# Varying a minibinder against a DUF3658 protein

The binder covered a patch of helix and loop on a DUF3658 domain-containing protein from Xanthomonadaceae. Alanine, serine and glycine left a shallow surface along the helix, with a methionine alongside and several charged residues, mostly basic, around the edges. All structures here were computed, and each verdict on binding was a prediction drawn from the modelled interface, not a measurement.

Target sequence: MSDSQYEPADAAPDEAALKRIAALRPEQLQAIDAVLMNACDGQWRKVASVVGRAMGCIPDRVPGIPDGFYAARVSGLVARGLLESQGDLSRMRYSEVRLTMKPAGSV

Starting minibinder, 86 residues: SKTIILEVEVDGDKTSFRSDDKKSIIKVYLEDKEMFIIIDGEFVASASVEQDKDGNVTAEIKNVDPDATVTFEVKGDIITFTIILN

Structure prediction before any mutation:
């Protein structure tokens, strides 16, 4: 498991990144979440791959917002029941998500 | 601008990599024939990657961050990216 032990910890967002994140409007957050959902399907996908795919596809993506932010959005989607997860969501290379088989509104 | 040479060795869905840049945090992810390069938390590029039964790799760049320039060369199972960050 050499590659699994090597992944470097993400640096905390710097002040510029925090300001850019704080300036995101609800509509932008909804668009980000939609692209993250669209990067998922019924198969288990690594969170790191979902984030990478989404970051490359977000129209008018605000630069300087780090990958860890998008991973946190994925965790939020899991918490809302829109995605199922396995593994350690705090480590995007060692966690997987897929679209929930059942509508989230039942809970 | 900054130039980074990134060598990625492909073994199925696994990658290992090295670069000439010791300061940046470089992440390379490969899943379902799609590779993602993220440097210091920023998306840099994605590529489609195929590997045949002999281990030979073919690659095609799919997306590149507007503030980056990415070229690559493939030899066997190794993709060498040349990345210019502006």

The binder met this surface with strands 3, 4 and 5 and nearby loops. Each variant was made from the running best, initially the starting design, and compared with it.

## The helix face and its charged border

The first variant, F36A, removed a ring from binder strand 4 that had rested on target S49, G52 and R53. Of the two designs, the running best was by far the better predicted binder. The variant could not be placed reliably on the target. Glycine leaves a helix backbone exposed to a flat ring, and alanine was probably too short to cover that space.

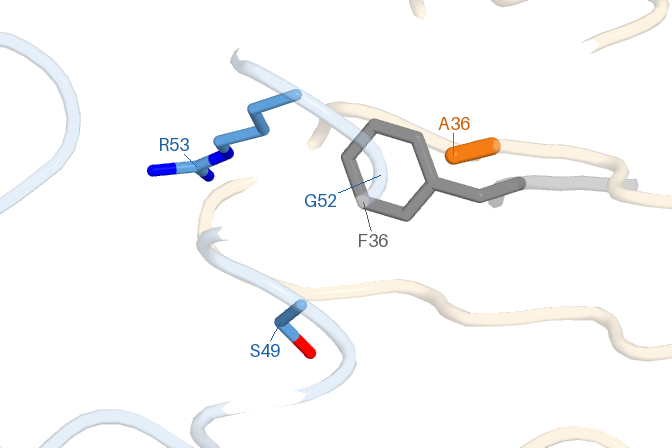
F36A beside target S49, G52 and R53, with the old side chain in gray, the new one in orange and target residues in blue. Each close-up shows one of several predicted models, with close polar atoms joined by dashes; only those that persist from model to model count as bonds in the text.

K27Y replaced a strand 3 lysine that formed salt bridges with target D10 and D67. Against the running best, it lost heavily on predicted binding. No dependable bound arrangement emerged. Tyrosine can donate a hydrogen bond, but it is bulky and neutral, so it presumably could not stand in for a flexible, positive side chain among carboxylates.

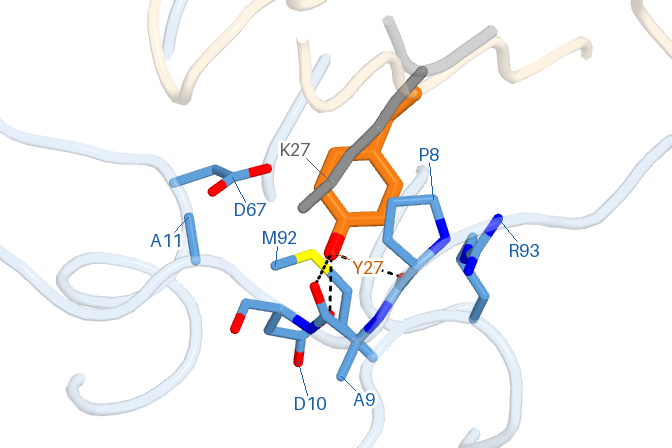
K27Y with nearby target residues, including D10 and D67.

E31D/D32K changed neighbouring acids. Binder E31 lay against target R45, K46 and S49 and hydrogen-bonded to the K46 backbone, while binder D32 paired with R45. After these mutations, the binder was predicted to bind more loosely, and its position became uncertain. Aspartate may have fallen short of the backbone, or lysine may have repelled R45, but the effects could not be separated.

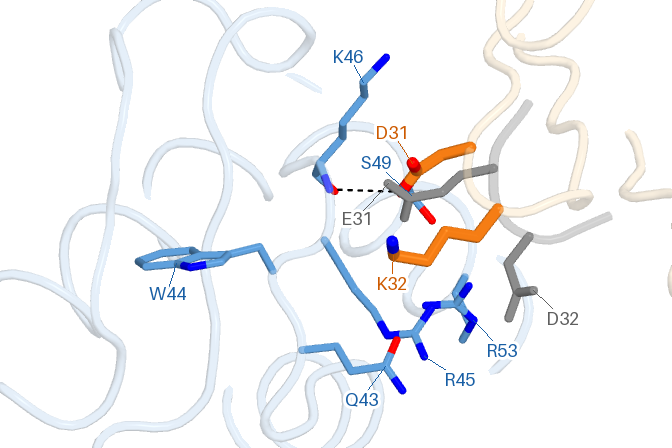
E31D/D32K with target residues including R45, K46 and S49.

E34R reversed the charge of a strand 4 glutamate that formed a salt bridge with target R53. With E34R, the modelled binder appeared to hold the target less tightly. Its new contacts could not be trusted, though setting one arginine opposite another would plausibly turn attraction into repulsion.

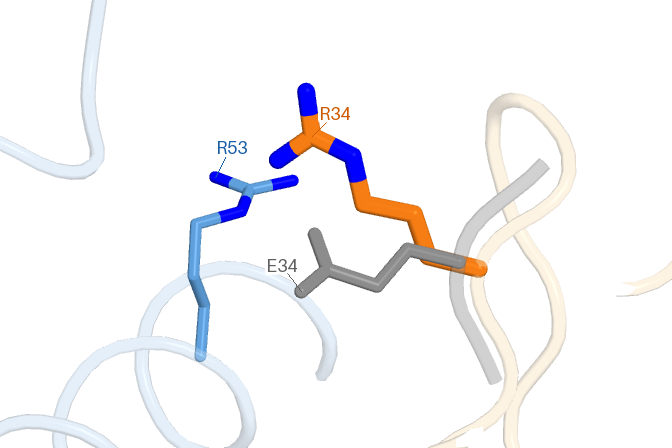
E34R beside target R53.

E31R/F43S altered both the glutamate at the target K46 backbone and a strand 5 ring that covered target M55 and G56. Built into the binder, the pair was expected to make it a much looser partner. The model settled on no convincing complex. Arginine brought positive charge toward a basic loop and serine gave up a nonpolar cover, so either could have been responsible.

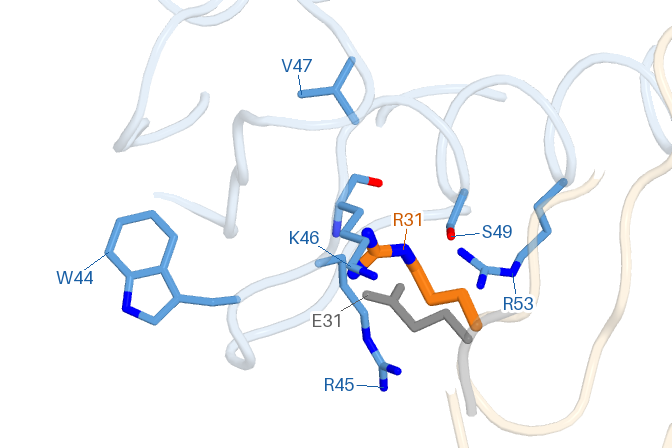
E31R near target R45, K46 and S49, with the variant laid onto the earlier design's pose.

F36T put a small, branched alcohol in place of the ring over target S49, G52 and R53. Taken alone, this variant was predicted to bind less tightly than the running best. Its placement was unresolved. Threonine generally suits a strand, which may explain why it cost less than alanine, but it offers little surface to spread across a helix.

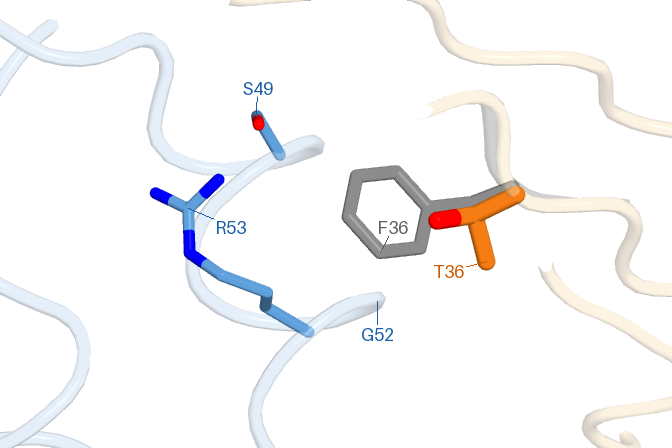
F36T beside target S49, G52 and R53.

F36Y added a hydroxyl to the same ring on target S49, G52 and R53. Between this variant and the running best, the prediction strongly favored the running best. No reliable complex was available to show why. The hydroxyl may have been crowded or buried without a partner, which would mean that an aromatic ring was not sufficient here.

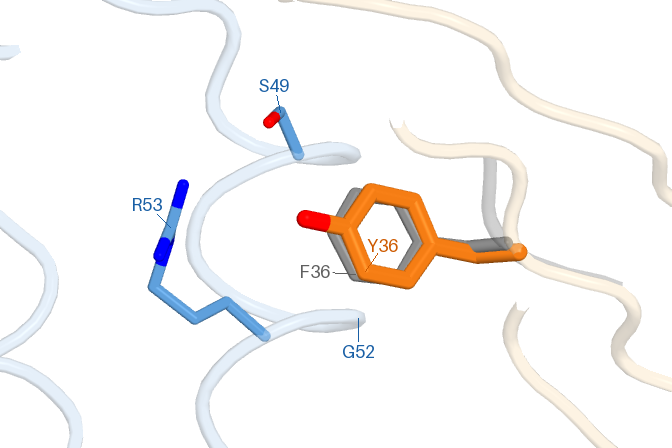
F36Y beside target S49, G52 and R53.

Y29F/F43K removed the hydroxyl from a strand 3 tyrosine touching target A48 and swapped the ring over target M55 and G56 for lysine. Against the running best, the pair was computed to lose by a wide margin, with no clear docking position. A charge on that nonpolar patch was a plausible cause, although neither mutation was tested separately.

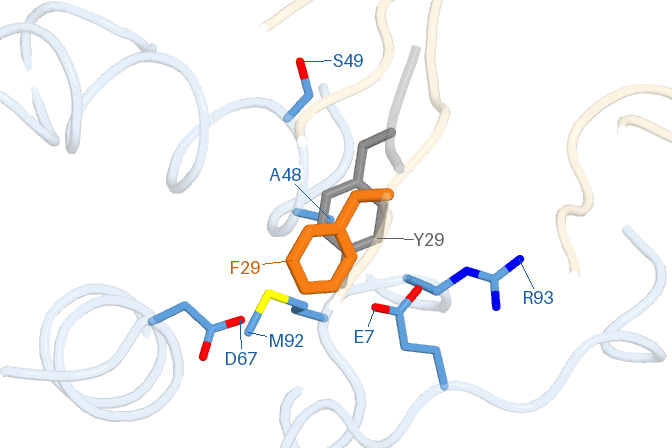
Y29F with target residues including A48, S49, M92 and R93.

E31D/F43W shortened the acid that reached the target K46 backbone and enlarged the ring on target M55 and G56. After both changes, the binder was expected to bind more loosely. The bound geometry remained in doubt. Lost reach at one site or an awkward fit at the other could have accounted for this, and the starting design remained the running best.

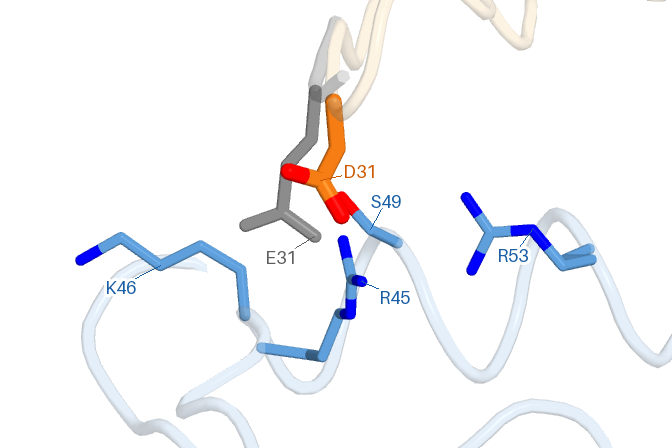
E31D beside target R45, K46, S49 and R53.

## Strand 2 and the edges of the contact surface

F17K placed a lysine on binder strand 2, where phenylalanine had made no lasting contact with the target. With F17K, the binder appeared in the prediction to bind far more tightly, and this variant became the running best. The lysine made no steady contact either, so the interface did not explain the gain. One possibility is that a polar residue here better suited the binder's own fold or surface.

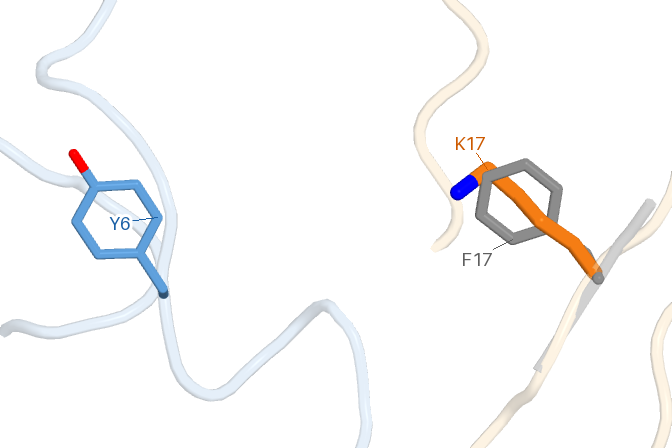
F17K with target Y6.

With K17 carried forward, F36I/E42R changed the ring on the target helix and a strand 5 glutamate that paired with target R61 and hydrogen-bonded to the backbone of target G64. Together, the mutations were predicted to give the target a far looser partner. Binder I36 still touched target S49, G52 and R53, but R42 merely leaned on G64, without the salt bridge or hydrogen bond. Binder K27 regained its bridge to target D10. The lost polar bonds, the smaller side chain at 36, or both probably outweighed that addition.

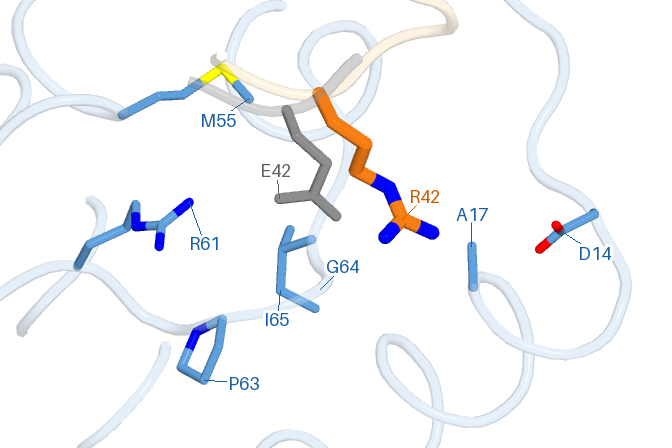
E42R with target residues including R61, P63 and G64.

S16R/D67N changed a strand 2 serine and the binder's own loop residue D67, distinct from target D67. Neither had touched the target consistently. On its own, this variant was predicted to bind more tightly than the running best, and both mutations were kept alongside K17. Neither new side chain engaged the target steadily, leaving the gain unexplained by contacts. Both made the binder's net charge more positive, which may have mattered, but neither could be credited individually.

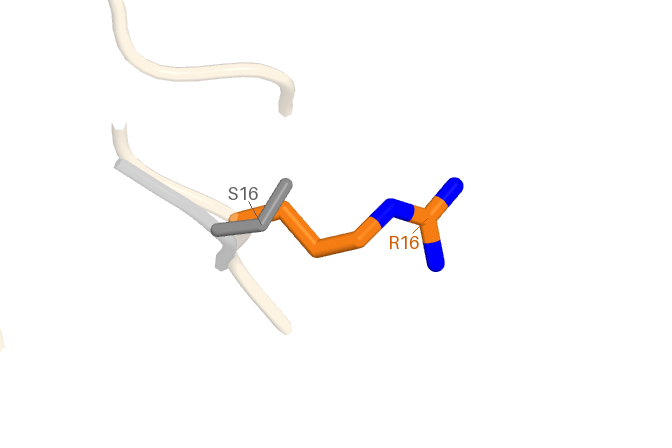
S16R on the binder, with no target residue near enough to be drawn.

## Strands 3 to 5 against the helix

E34M/F43Y neutralized the partner of target R53 and added a hydroxyl to the ring over target M55 and G56. Of the two designs, the running best was the much stronger computed binder. The variant had no trustworthy placement. Methionine keeps roughly the reach of glutamate but cannot form a salt bridge, and the tyrosine hydroxyl may have added a cost of its own.

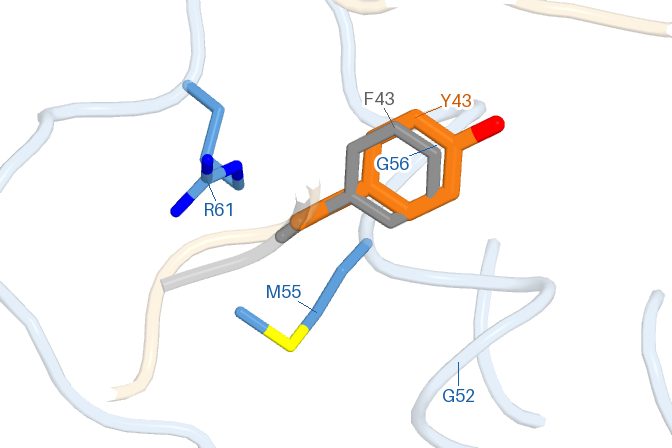
F43Y beside target G52, M55, G56 and R61.

I38F enlarged a strand 4 side chain that sat against target D67. Against the running best, it lost badly on predicted binding. The new ring reached target V51, G52 and M55 as well as D67, and binder Y29 now touched target M92, but binder E31 came close to the like charge of target E96. The extra bulk may have shifted the sheet into a poorer fit, so touching more of the target was no guarantee of improvement.

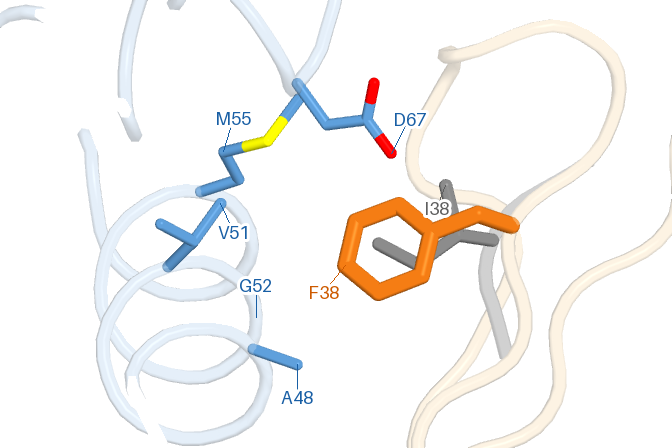
I38F beside target A48, V51, G52, M55 and D67.

F43W, this time alone, enlarged the ring covering target M55 and G56. After this mutation, the binder was predicted to bind much more loosely. Tryptophan kept those contacts, spread onto target G52 and hydrogen-bonded to its backbone, but binder D65 lost its salt bridge with target R61. Making room for the larger ring probably disturbed the neighbouring interface.

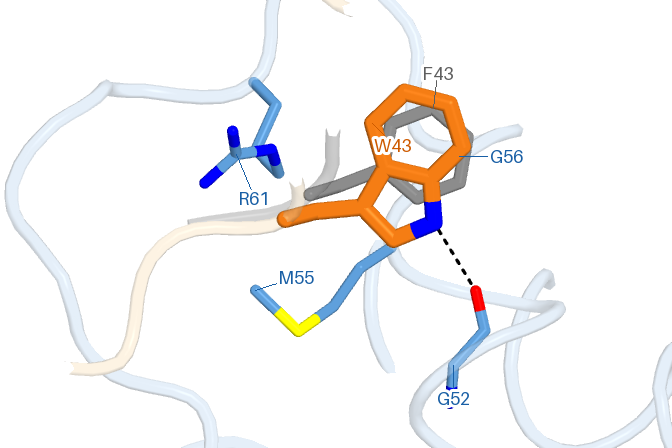
F43W beside target G52, M55, G56 and R61.

Y29L/F43Y replaced the tyrosine that, in the running best, touched target A48 and R93, along with the ring on target M55 and G56. With both mutations, the modelled binder appeared to bind less tightly. Leucine retained only A48, Y43 stayed on M55 and G56, and binder N63 gained a hydrogen bond to the target G56 backbone. Reduced packing at 29 or a poorly accommodated hydroxyl at 43 may have outweighed that bond.

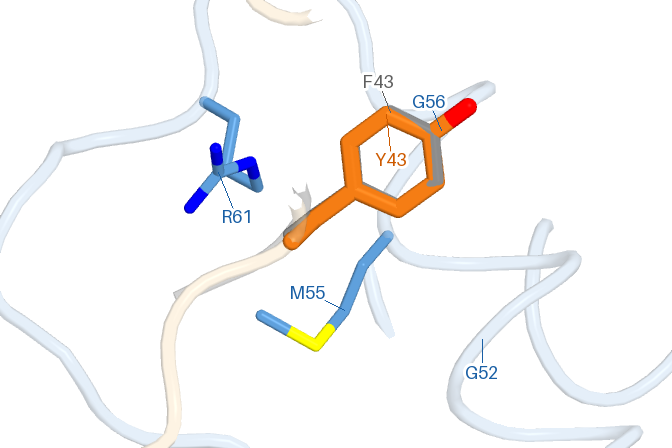
F43Y with target G52, M55, G56 and R61 around it.

Y29Q exchanged the tyrosine against target A48 and R93 for glutamine. Engineered into the binder, it was expected to give the target a tighter partner, and it was kept. Q29 gave up R93 but lay against target A48 and S49 and hydrogen-bonded to S49. A slim, flexible amide probably suited this spot because it could both pack against the helix and pair with the serine, a bond that leucine and phenylalanine side chains cannot supply.

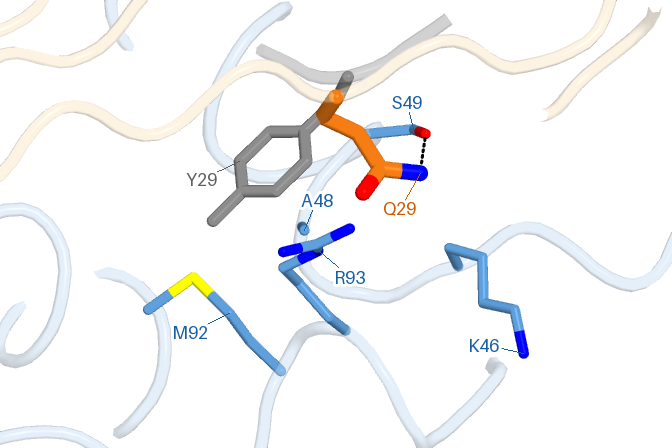
Y29Q beside target K46, A48, S49, M92 and R93.

## The interface as a whole

The best design overall carried S16R/F17K/Y29Q/D67N. It was predicted to bind far better than the starting design, and its interface was modelled with confidence.

Final sequence: SKTIILEVEVDGDKTRKRSDDKKSIIKVQLEDKEMFIIIDGEFVASASVEQDKDGNVTAEIKNVDPNATVTFEVKGDIITFTIILN

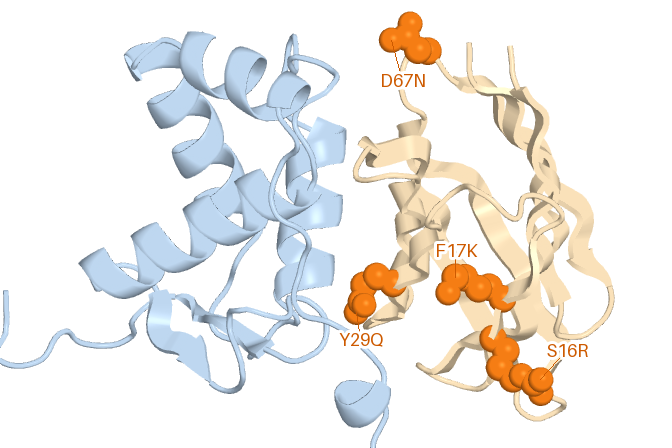
The whole final complex, with the target in pale blue, the binder in pale orange and side chains that differ from the start as orange spheres.

For this target, the predictions favored closely sized nonpolar side chains at the centre: binder F36 over target S49, G52 and R53, F43 over target M55 and G56, and I38 beside target D67. Next to them, they preferred glutamine to tyrosine at binder position 29, where it could hydrogen-bond to target S49.

Around that centre, they favored complementary charges. Binder K27 paired with target D67, D32 with target R45, E34 with target R53, and both E42 and D65 with target R61. Binder E31 hydrogen-bonded to target S49 and the K46 backbone, while binder G41 bonded backbone to backbone with target D67. Away from the contact surface, the binder's K17 and its R16/N67 pair were favored for reasons the contacts did not reveal.

The predictions argued against shrinking F36 or giving it a hydroxyl, enlarging I38 or F43, and removing or reversing the charges that faced the target. Polar replacements for F43 and changes at E31, D32 and E42 also fared poorly, although these were seen only in combination with other mutations.